# Antibody variants against a CHAD domain-containing protein

A phenylalanine on a helix, with isoleucines and charged residues nearby, marked this site on a CHAD domain-containing protein from Ignavibacteria. The binder was an antibody Fv. All structures and binding effects here were predicted, not measured.

Target sequence: MANKKFKIPGLNVNSKYKSAAPFVLREKVRQIYKEIDKFFIDDSTENLHSLRIAFRRFRYVMEVFKECIEPSLFKEIYNQTKKLQDLIGEGRDLDVMEIKIGLLENKLKKKIPDYIYQNISEEKIKIRRFIKTELINFIIDKNINRTFLNK

Starting design: VH: QVQLVQSGAEVKKPGASVKVSCKASGYTFTDHYINWVRQATGQGLEWMGWMEPEDGKTGYAQKFQGRVTMTRNTSISTAYMELSSLRSEDTAVYYCARQFTLLEEVLGEVEDVWGQGTTVTVSS VL: QSVLTQPPSVSAAPGQKVTISCSGSSSNIGLFFVYWYQQLPGTAPKLLIYSNDNRLSGIPDRFSGSKSGTSATLGITGLQTGDEADYYCGTWDSSDKIRWVFGGGTKLTVL

This is the structural model for those sequences.
């Protein structure tokens, strides 16, 4: 068990790390709200995908700056955003499944029964509605705003 | 300060097209969606669609799908709404409105911005 | 017909209070934030309330908004003759493709 210690020229690791945290975390939260805004207006596959990426990037940045965040607040927000990312991922999985079935239909030159496409379409609508409900609950939760967007 | 200024009144014949402009100032034009809303005399507000200035994406109300085109020119911070195949029922005041962002709502920094309205009269 | 139902008119005397209802469904008010607009004669609409119950800067505290389930309410206390206007609720609707919807409007008369 050996960790390589490295030094970035001109950078005090601890002070630059702590001073960077609020700016990087705030930017990622701003990106989440931008993607939620787009998704509410247009819940396309493209926008669902971008929304998932924004949540994943935020959680990654939280992991990087974990020592800059109060531990119980970190746990609450990290788990909350993970739950949302996983739910959005379920919607993404349905979108990918639809695309893959279409590709297979073209490759094999066999028509997939219409009821399969209809079932996928219905499930895509249901999951998007559920995602929107949970996104509203996320927006109402003042802990994210208070922690990362406070001026 | 922040404002939307629309083009002047138009008189058109049935079957013609009209293109209304909406010039933005006092903010970064590409940061906010533009919505178009119309109102016939004595009637309620009717949403027509949104346009995203950054990439030109649009979403039209079903009623106007196929007749409306919403565009922009980012170099002059101007949004446009074009309505074709005009009918007398299209006689209305047409408004552009800047959509505030979810982030502005969360931060309590909402600013309400509407154009002054453009009267379009369709008559033979 | 509008998917958001408002009474066509309400009236009350100066100094009294009035409420304006907005009835929707689980695909609109039940899911999204509700907004309230005032329209004075011959002018563009003006936002009063955003995100269900937040007053826009400069709006007096005698204007209030609330939401419960699939219904929303605009409350106006201490009525003034200058409050005589048309009032609209608005929100997003997801019953089909996402769209914005306005209520049919309510004409407030101050007698």
């Amino acid at each position: 068990m050996a960790n390589k210690k490295f030094k970035i020229p001109g950078l005090n690791v601890n002070s630059k790390y702590k001073s960077a945290a609020p700016f990087v975390l705030r930017e990622k939260v701003r990106q989440i709200y931008k993607e939620i805004d787009k998704f509410f207006i247009d819940d396309s596959t493209e926008n669902l995908h971008s929304l998932r990426i924004a949540f994943r990037r935020f959680r990654y940045v939280m992991e990087v700056f974990k020592e800059c965040i109060e531990p119980s607040l970190f746990k609450e927000i990290y788990n909350q955003t993970k739950k949302l990312q996983d739910l959005i991922g379920e919607g993404r999985d349905l979108d990918v499944m639809e695309i893959k079935i279409g590709l297979l239909e073209n490759k094999l030159k066999k028509k997939i029964p219409d009821y399969i496409y209809q079932n996928i379409s219905e499930e895509k609508i249901k999951i998007r509605r559920f995602i929107k409900t949970e996104l509203i609950n996320f927006i109402i939760d003042k802990n994210i705003n208070r922690t990362f967007l406070n001026k | 300060q922040v404002q939307l200024v629309q083009s002047g009144a138009e008189v058109k014949k049935p079957g013609a097209s009209v293109k209304v402009s909406c010039k933005a100032s006092g903010y970064t034009f590409t940061d906010h969606y533009i919505n178009w809303v119309r109102q016939a005399t004595g009637q309620g507000l009717e949403w027509m669609g949104w346009m995203e200035p950054e990439d030109g994406k649009t979403g039209y109300a079903q009623k106007f799908q196929g007749r409306v085109t919403m565009t922009r020119n980012t170099s002059i911070s101007t949004a446009y709404m074009e309505l074709s195949s005009l009918r007398s029922e299209d006689t209305a005041v047409y408004y552009c409105a800047r959509q505030f962002t979810l982030l502005e709502e969360v931060l309590g920094e909402v600013e309400d911005v509407w154009g002054q309205g453009t009267t379009v009269t369709v008559s033979s | 017909q509008s998917v958001l139902t408002q009474p066509p008119s309400v009236s009350a005397a100066p100094g009294q209070k009035v409420t304006i209802s907005c009835s929707g469904s689980s695909s609109n008010i039940g899911l999204f934030f509700v907004y309230w607009y005032q329209q004075l004669p011959g002018t563009a609409p003006k936002l009063l309330i955003y995100s269900n119950d937040n007053r826009l800067s400069g709006i007096p505290d005698r204007f209030s908004g609330s939401k419960s389930g699939t219904s929303a309410t605009l409350g106006i206390t201490g009525l003034q003759t200058g409050d005589e206007a048309d009032y609209y609720c608005g929100t997003w609707d997801s019953s089909d493709k996402i769209r914005w919807v306005f209520g049919g409007g309510t004409k407030l008369t101050v007698l």

Numbering is sequential along each chain. Binder residues are labelled heavy or light, and all others belong to the target. Each trial was compared with the parent sequence, the best design up to that point.

## 1. Light 53 and 98

Light aspartate 53 to serine accompanied light isoleucine 98 to threonine. The aspartate had no steady contact, while the isoleucine rested against Phe40 and Ile41. With both in place, the modelled binder appeared to far outbind the parent sequence, and both were kept. Threonine still touched Ile41 and hydrogen-bonded to the Phe40 backbone, making it a likelier contributor than the unengaged serine.

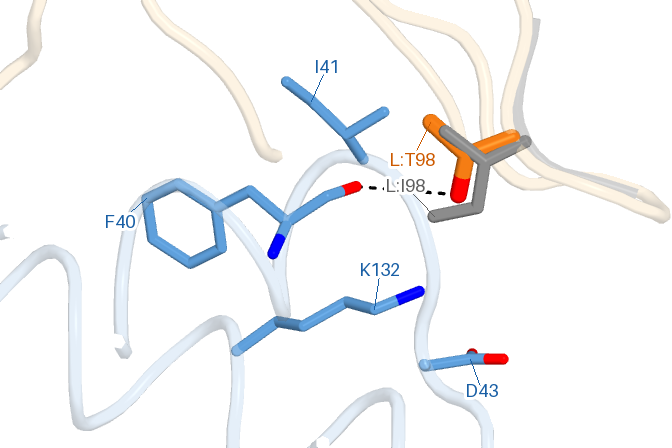
Light isoleucine 98 to threonine, old side chain gray and new orange, with target Phe40, Ile41, Asp43 and Lys132 in blue. Throughout, dashed lines are the polar contacts of just the one model drawn; only those that persist from model to model count as bonds in the text.

## 2. Heavy 108 and light 98

Heavy glycine 108 to aspartate, at a position without steady contact, joined light threonine 98 to isoleucine, at the Phe40 and Ile41 contact. The variant was predicted to be much less able to bind. Aspartate found no partner, and isoleucine met only Ile41. Losing the hydrogen-bonding hydroxyl was the probable cost.

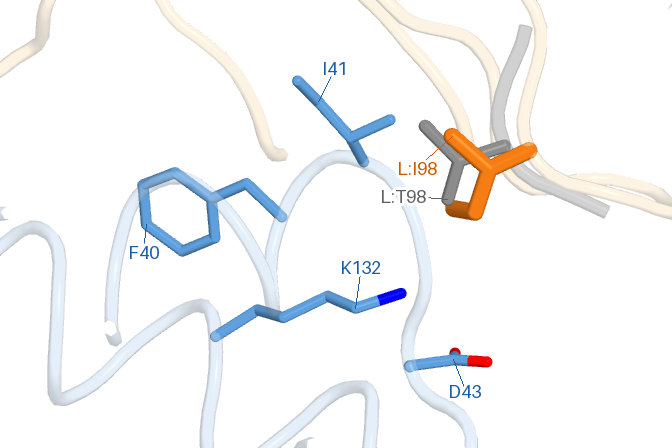
Light threonine 98 to isoleucine, with target Phe40 and Ile41.

## 3. Heavy 103

Heavy leucine 103 to threonine shortened a side chain lying against Arg30 and Tyr33. The computed interface was much less stable. Threonine only grazed those residues, suggesting that leucine's nonpolar reach mattered.

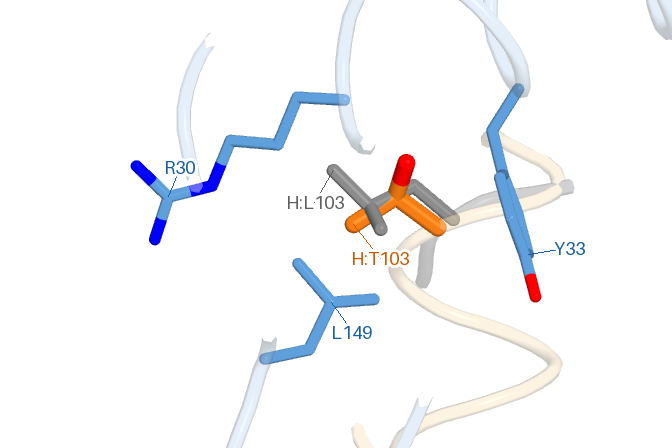
Heavy leucine 103 to threonine, with target Arg30, Tyr33 and Leu149.

## 4. Heavy 52 and light 98

Heavy glutamate 52 to aspartate altered a faint Lys38 contact, and light threonine 98 to valine altered the Phe40 and Ile41 contact. The modelled binder appeared to fall far short of the parent sequence. Aspartate made no steady contact, and valine kept only Ile41. Valine has threonine's shape without its hydroxyl, which again implicated the hydrogen bond.

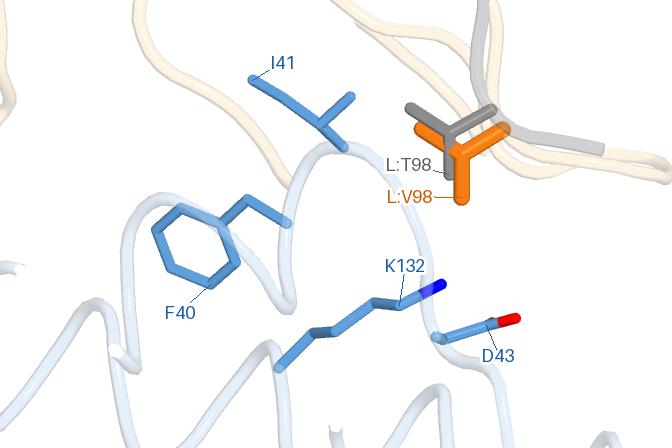
Light threonine 98 to valine, with target Phe40 and Ile41.

## 5. Light 92

Light tryptophan 92 to leucine replaced a ring resting on Ile41. The change was predicted to leave the binder better able to bind, and it was carried forward. Leucine settled against Phe40 instead, perhaps because a smaller, flexible side chain fitted better beside that ring.

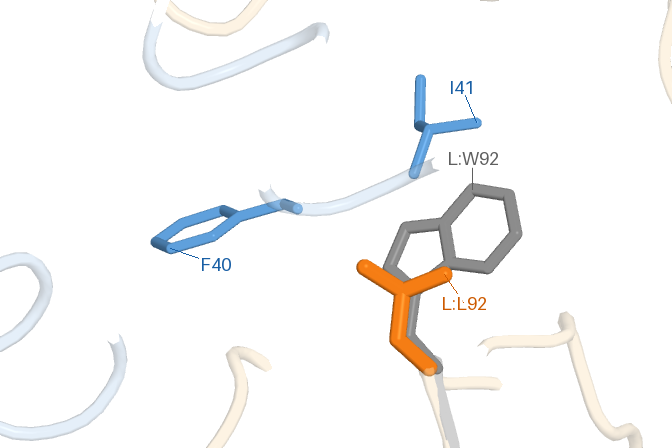
Light tryptophan 92 to leucine, with target Phe40 and Ile41.

## 6. Heavy 103 and light 31

Heavy leucine 103 to glutamate came with light leucine 31 to tyrosine. The former leucine touched Arg30 and Tyr33, the latter Lys132 and Thr133. The predicted interface was far less stable. No reliable binding arrangement emerged, so contacts could not explain the loss.

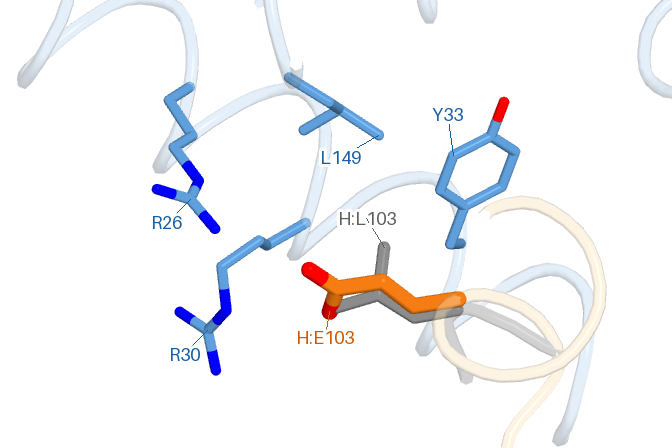
Heavy leucine 103 to glutamate, with target Arg26, Arg30 and Tyr33.

## 7. Heavy 102 and 103, light 33

This trial combined heavy leucine 102 to methionine, heavy leucine 103 to glutamine and light phenylalanine 33 to valine. Heavy Leu102 lay among Tyr33, Ile36 and Ile139, its backbone hydrogen-bonded to Asp37. Heavy Leu103 touched Arg30 and Tyr33, and light Phe33 covered Ile136, Ile139 and Ile140. The modelled binder appeared to greatly underperform the parent sequence.

Methionine kept the Asp37 bond and met Phe40, glutamine retained Tyr33, and valine disengaged. The binder shifted, gaining salt bridges to Lys34 and Lys38 but losing contacts at heavy 106 and 107. The new polar contacts apparently could not replace the lost packing.

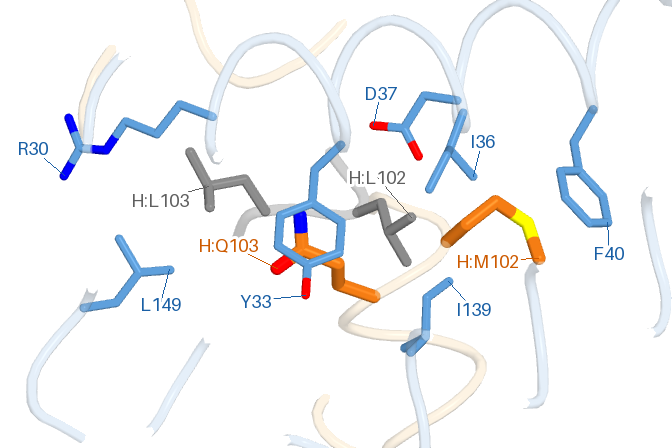
Heavy leucine 102 to methionine and leucine 103 to glutamine, with target Tyr33, Asp37 and Phe40.

## 8. Heavy 102 and 106, light 33

Heavy leucine 102 to phenylalanine and light phenylalanine 33 to leucine altered the packing around Ile139. Heavy valine 106 to leucine altered a contact with Tyr33 and Asn145. The variant was expected to bind far less well. Both heavy positions kept their partners, and phenylalanine added Phe40, but light Leu33 reached only Ile136. Reduced coverage of Ile139 and Ile140 may have outweighed the additions.

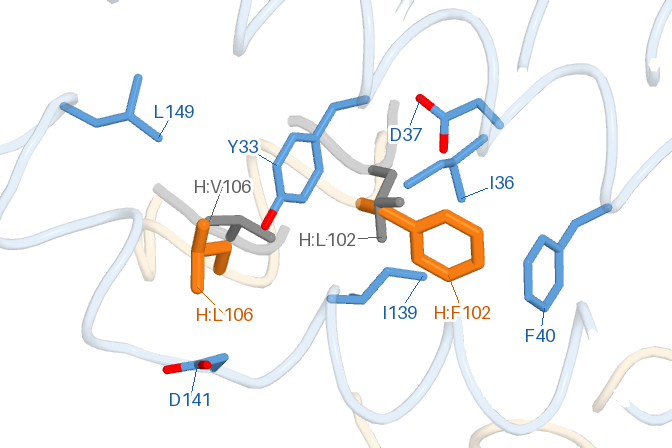
Heavy leucine 102 to phenylalanine and valine 106 to leucine, with target Tyr33, Phe40 and Ile139.

## 9. Heavy 52 and light 31

Heavy glutamate 52 to aspartate, near Lys38, was paired with light leucine 31 to glutamate, against Lys132 and Thr133. The computed interface lost much of its stability. Aspartate was unengaged, while light Glu31 left Thr133, touched Arg129 and formed a salt bridge with Lys132. These contacts did not clearly explain so large a loss.

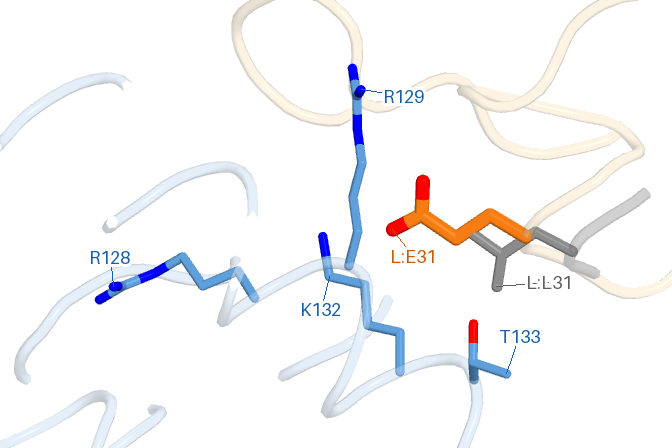
Light leucine 31 to glutamate, with target Arg129, Lys132 and Thr133.

## 10. Heavy 103 and 106, light 98

Heavy leucine 103 to isoleucine and heavy valine 106 to isoleucine varied two neighbours of Tyr33. Light threonine 98 to glutamate replaced a residue that by now touched only Ile41. The modelled binder appeared to trail the parent sequence badly. Both isoleucines kept the earlier contacts, and heavy Ile106 added Ile139. Glutamate paired with Lys132 but sat near Asp43, and light Phe32 lost Lys132. Charge repulsion may have contributed.

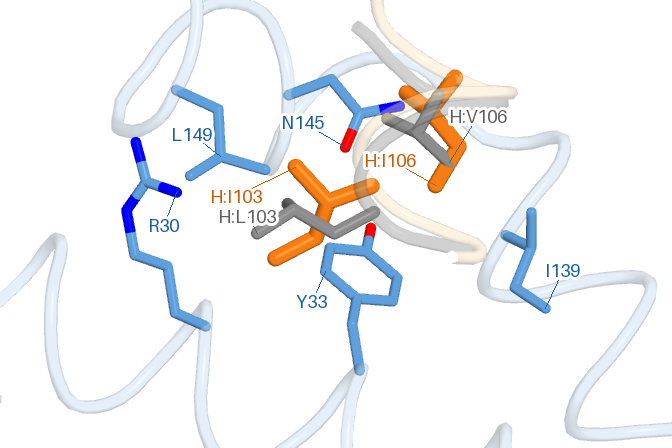
Heavy valine 106 and leucine 103 to isoleucine, with target Arg30, Tyr33 and Ile139.

## 11. Heavy 101 and 103

Heavy threonine 101 to glutamine replaced a residue brushing Asp37, and heavy leucine 103 to aspartate replaced one against Arg30 and Tyr33. The variant was predicted to be far less able to bind. Its placement was too uncertain to assign contacts, though a short, charged side chain seemed a poor substitute for leucine.

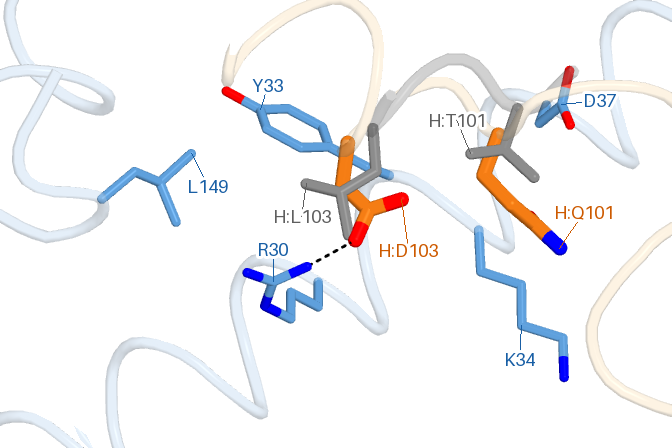
Heavy leucine 103 to aspartate and threonine 101 to glutamine, with target Arg30, Tyr33 and Asp37.

## 12. Heavy 102 and 106, light 98

Heavy leucine 102 to histidine and heavy valine 106 to glycine, both at Tyr33 contacts, joined light threonine 98 to serine, at Ile41. The predicted interface was much less stable. No dependable bound structure resulted, leaving lost nonpolar packing as only a possible cause.

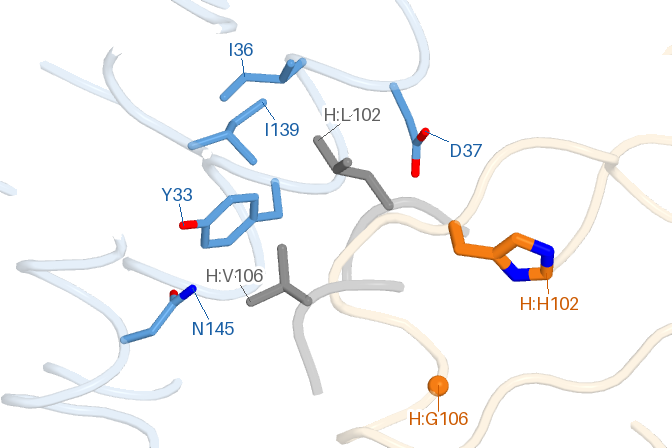
Heavy leucine 102 to histidine and valine 106 to glycine, overlaid on the parent's pose, with target Tyr33, Ile36 and Asn145.

## 13. Heavy 106, light 32 and 94

The changes were heavy valine 106 to serine, light phenylalanine 32 to tryptophan and light serine 94 to aspartate. Valine had touched Tyr33 and Asn145, phenylalanine had touched Phe40 and Lys132, and serine had grazed Lys132. The modelled binder appeared to outbind the parent sequence, and all three were kept.

Heavy Ser106 retained Tyr33 and hydrogen-bonded to Asn145 and, through its backbone, Lys142. Light Trp32 kept both partners. Light Asp94 formed salt bridges with Arg129 and Lys132, plus a backbone hydrogen bond to Arg129. Elsewhere, heavy Leu102 traded Tyr33 for Phe40, which light Leu92 released. The polar contacts probably helped, but no change was tested alone.

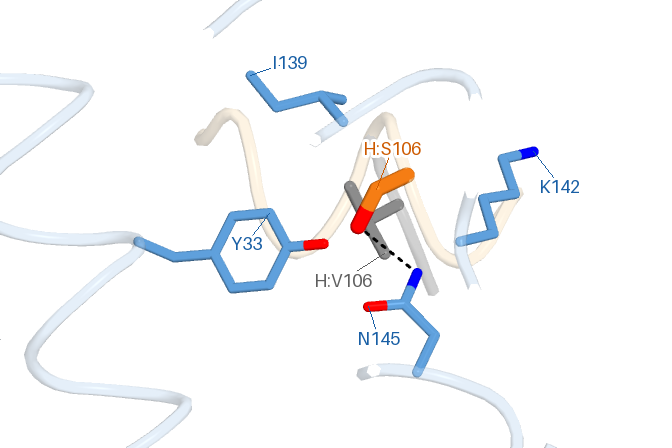
Heavy valine 106 to serine, with target Tyr33, Lys142 and Asn145.

## 14. Heavy 99, light 32 and 94

Heavy glutamine 99 to arginine altered a faint Ile41 contact. Light tryptophan 32 to phenylalanine and light aspartate 94 to histidine altered two partners of Lys132. The variant was predicted to bind about as well, and the parent sequence was retained. Arginine paired with Asp37, phenylalanine kept Phe40 and Lys132, and histidine hydrogen-bonded to Lys132 and the Ile125 backbone. The gains may have offset aspartate's lost salt bridges.

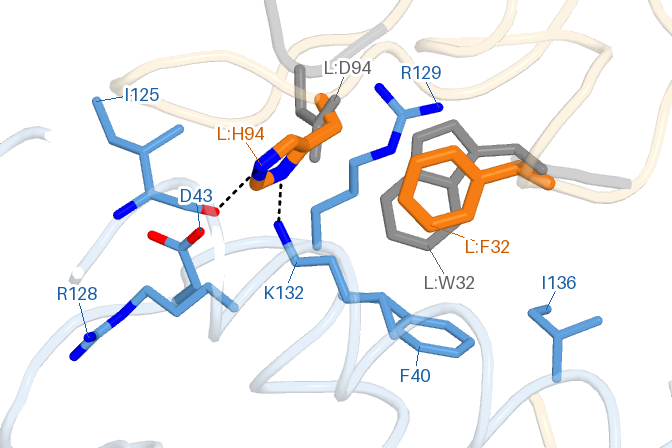
Light aspartate 94 to histidine and tryptophan 32 to phenylalanine, with target Phe40, Arg129 and Lys132.

## 15. Heavy 102 and 103

Heavy leucine 102 to phenylalanine enlarged a residue touching Ile36, Asp37, Phe40 and Ile139. Heavy leucine 103 to tryptophan enlarged its neighbour on Arg30 and Tyr33. The computed interface was less stable. Phenylalanine gained Tyr33 but lost Ile36, and tryptophan added Arg26, Val29 and Leu149. Heavy Ser106 lost its hydrogen bonds, suggesting that the bulk had displaced the loop.

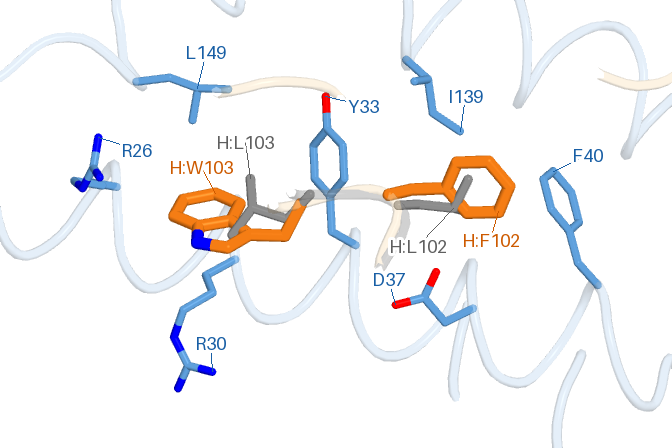
Heavy leucine 102 to phenylalanine and leucine 103 to tryptophan, with target Arg30, Tyr33 and Phe40.

## 16. Heavy 50, 102 and 107

Heavy tryptophan 50 to lysine altered an Ile41 contact. Heavy leucine 102 to tryptophan added bulk by Ile36 and Phe40, as did heavy leucine 107 to tryptophan by Leu149 and Lys151. The modelled binder appeared to fall well below the parent sequence. It could not be placed reliably, so the cause of this large loss remained open.

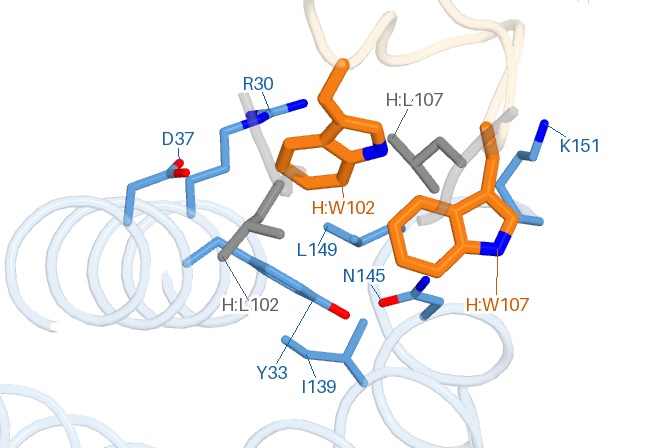
Heavy leucines 102 and 107 to tryptophan, overlaid on the parent's pose, with target Tyr33, Ile139 and Leu149.

## 17. Heavy 102 and light 98

Heavy leucine 102 to arginine, among Ile36, Asp37, Phe40 and Ile139, accompanied light threonine 98 to lysine. The threonine now only brushed Phe40, Ile41 and Lys132. The variant was expected to be far less able to bind. Arginine kept leucine's contacts, and lysine grazed Ile41, Asp42 and Asp43. Heavy Lys57 lost its Glu46 salt bridge, and heavy Leu103 lost Arg30. Placing a charge among nonpolar residues was plausibly costly.

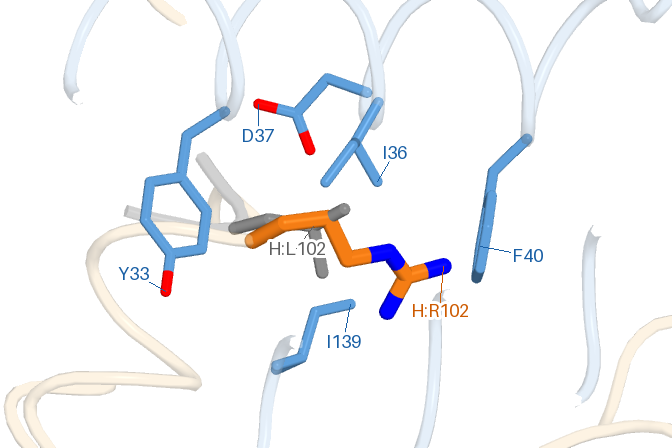
Heavy leucine 102 to arginine, with target Ile36, Asp37, Phe40 and Ile139.

## Final design and the target's preferences

The best design came from trial 13 and was predicted to bind far better than the start. It carried heavy Ser106 and light Trp32, Ser53, Leu92, Asp94 and Thr98.

Final sequence: VH: QVQLVQSGAEVKKPGASVKVSCKASGYTFTDHYINWVRQATGQGLEWMGWMEPEDGKTGYAQKFQGRVTMTRNTSISTAYMELSSLRSEDTAVYYCARQFTLLEESLGEVEDVWGQGTTVTVSS VL: QSVLTQPPSVSAAPGQKVTISCSGSSSNIGLWFVYWYQQLPGTAPKLLIYSNSNRLSGIPDRFSGSKSGTSATLGITGLQTGDEADYYCGTLDDSDKTRWVFGGGTKLTVL

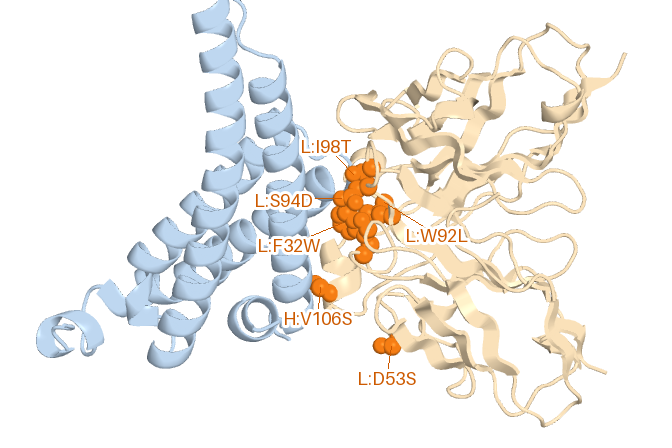
The final complex, target pale blue and binder pale orange, with side chains that differ from the start as orange spheres.

The predictions favored a nonpolar core: heavy Leu102 among Ile36, Phe40 and Ile139, heavy Leu103 against Arg30 and Tyr33, and light Phe33 across Ile136, Ile139 and Ile140. An aromatic ring at light 32 met Phe40, while heavy Tyr33 and heavy Trp50 covered Ile41. Single changes supported leucine over threonine at heavy 103 and over tryptophan at light 92. The other preferences were inferred from combined changes.

Around that core, the predictions favored small polar residues: serine at heavy 106 by Asn145, aspartate or possibly histidine at light 94 by Arg129 and Lys132, and threonine at light 98, although its hydrogen bond did not persist in the final model. They disfavored variants with charge or large rings at heavy 102 and 103, smaller residues at light 33, or charge at light 98, even when those variants gained contacts.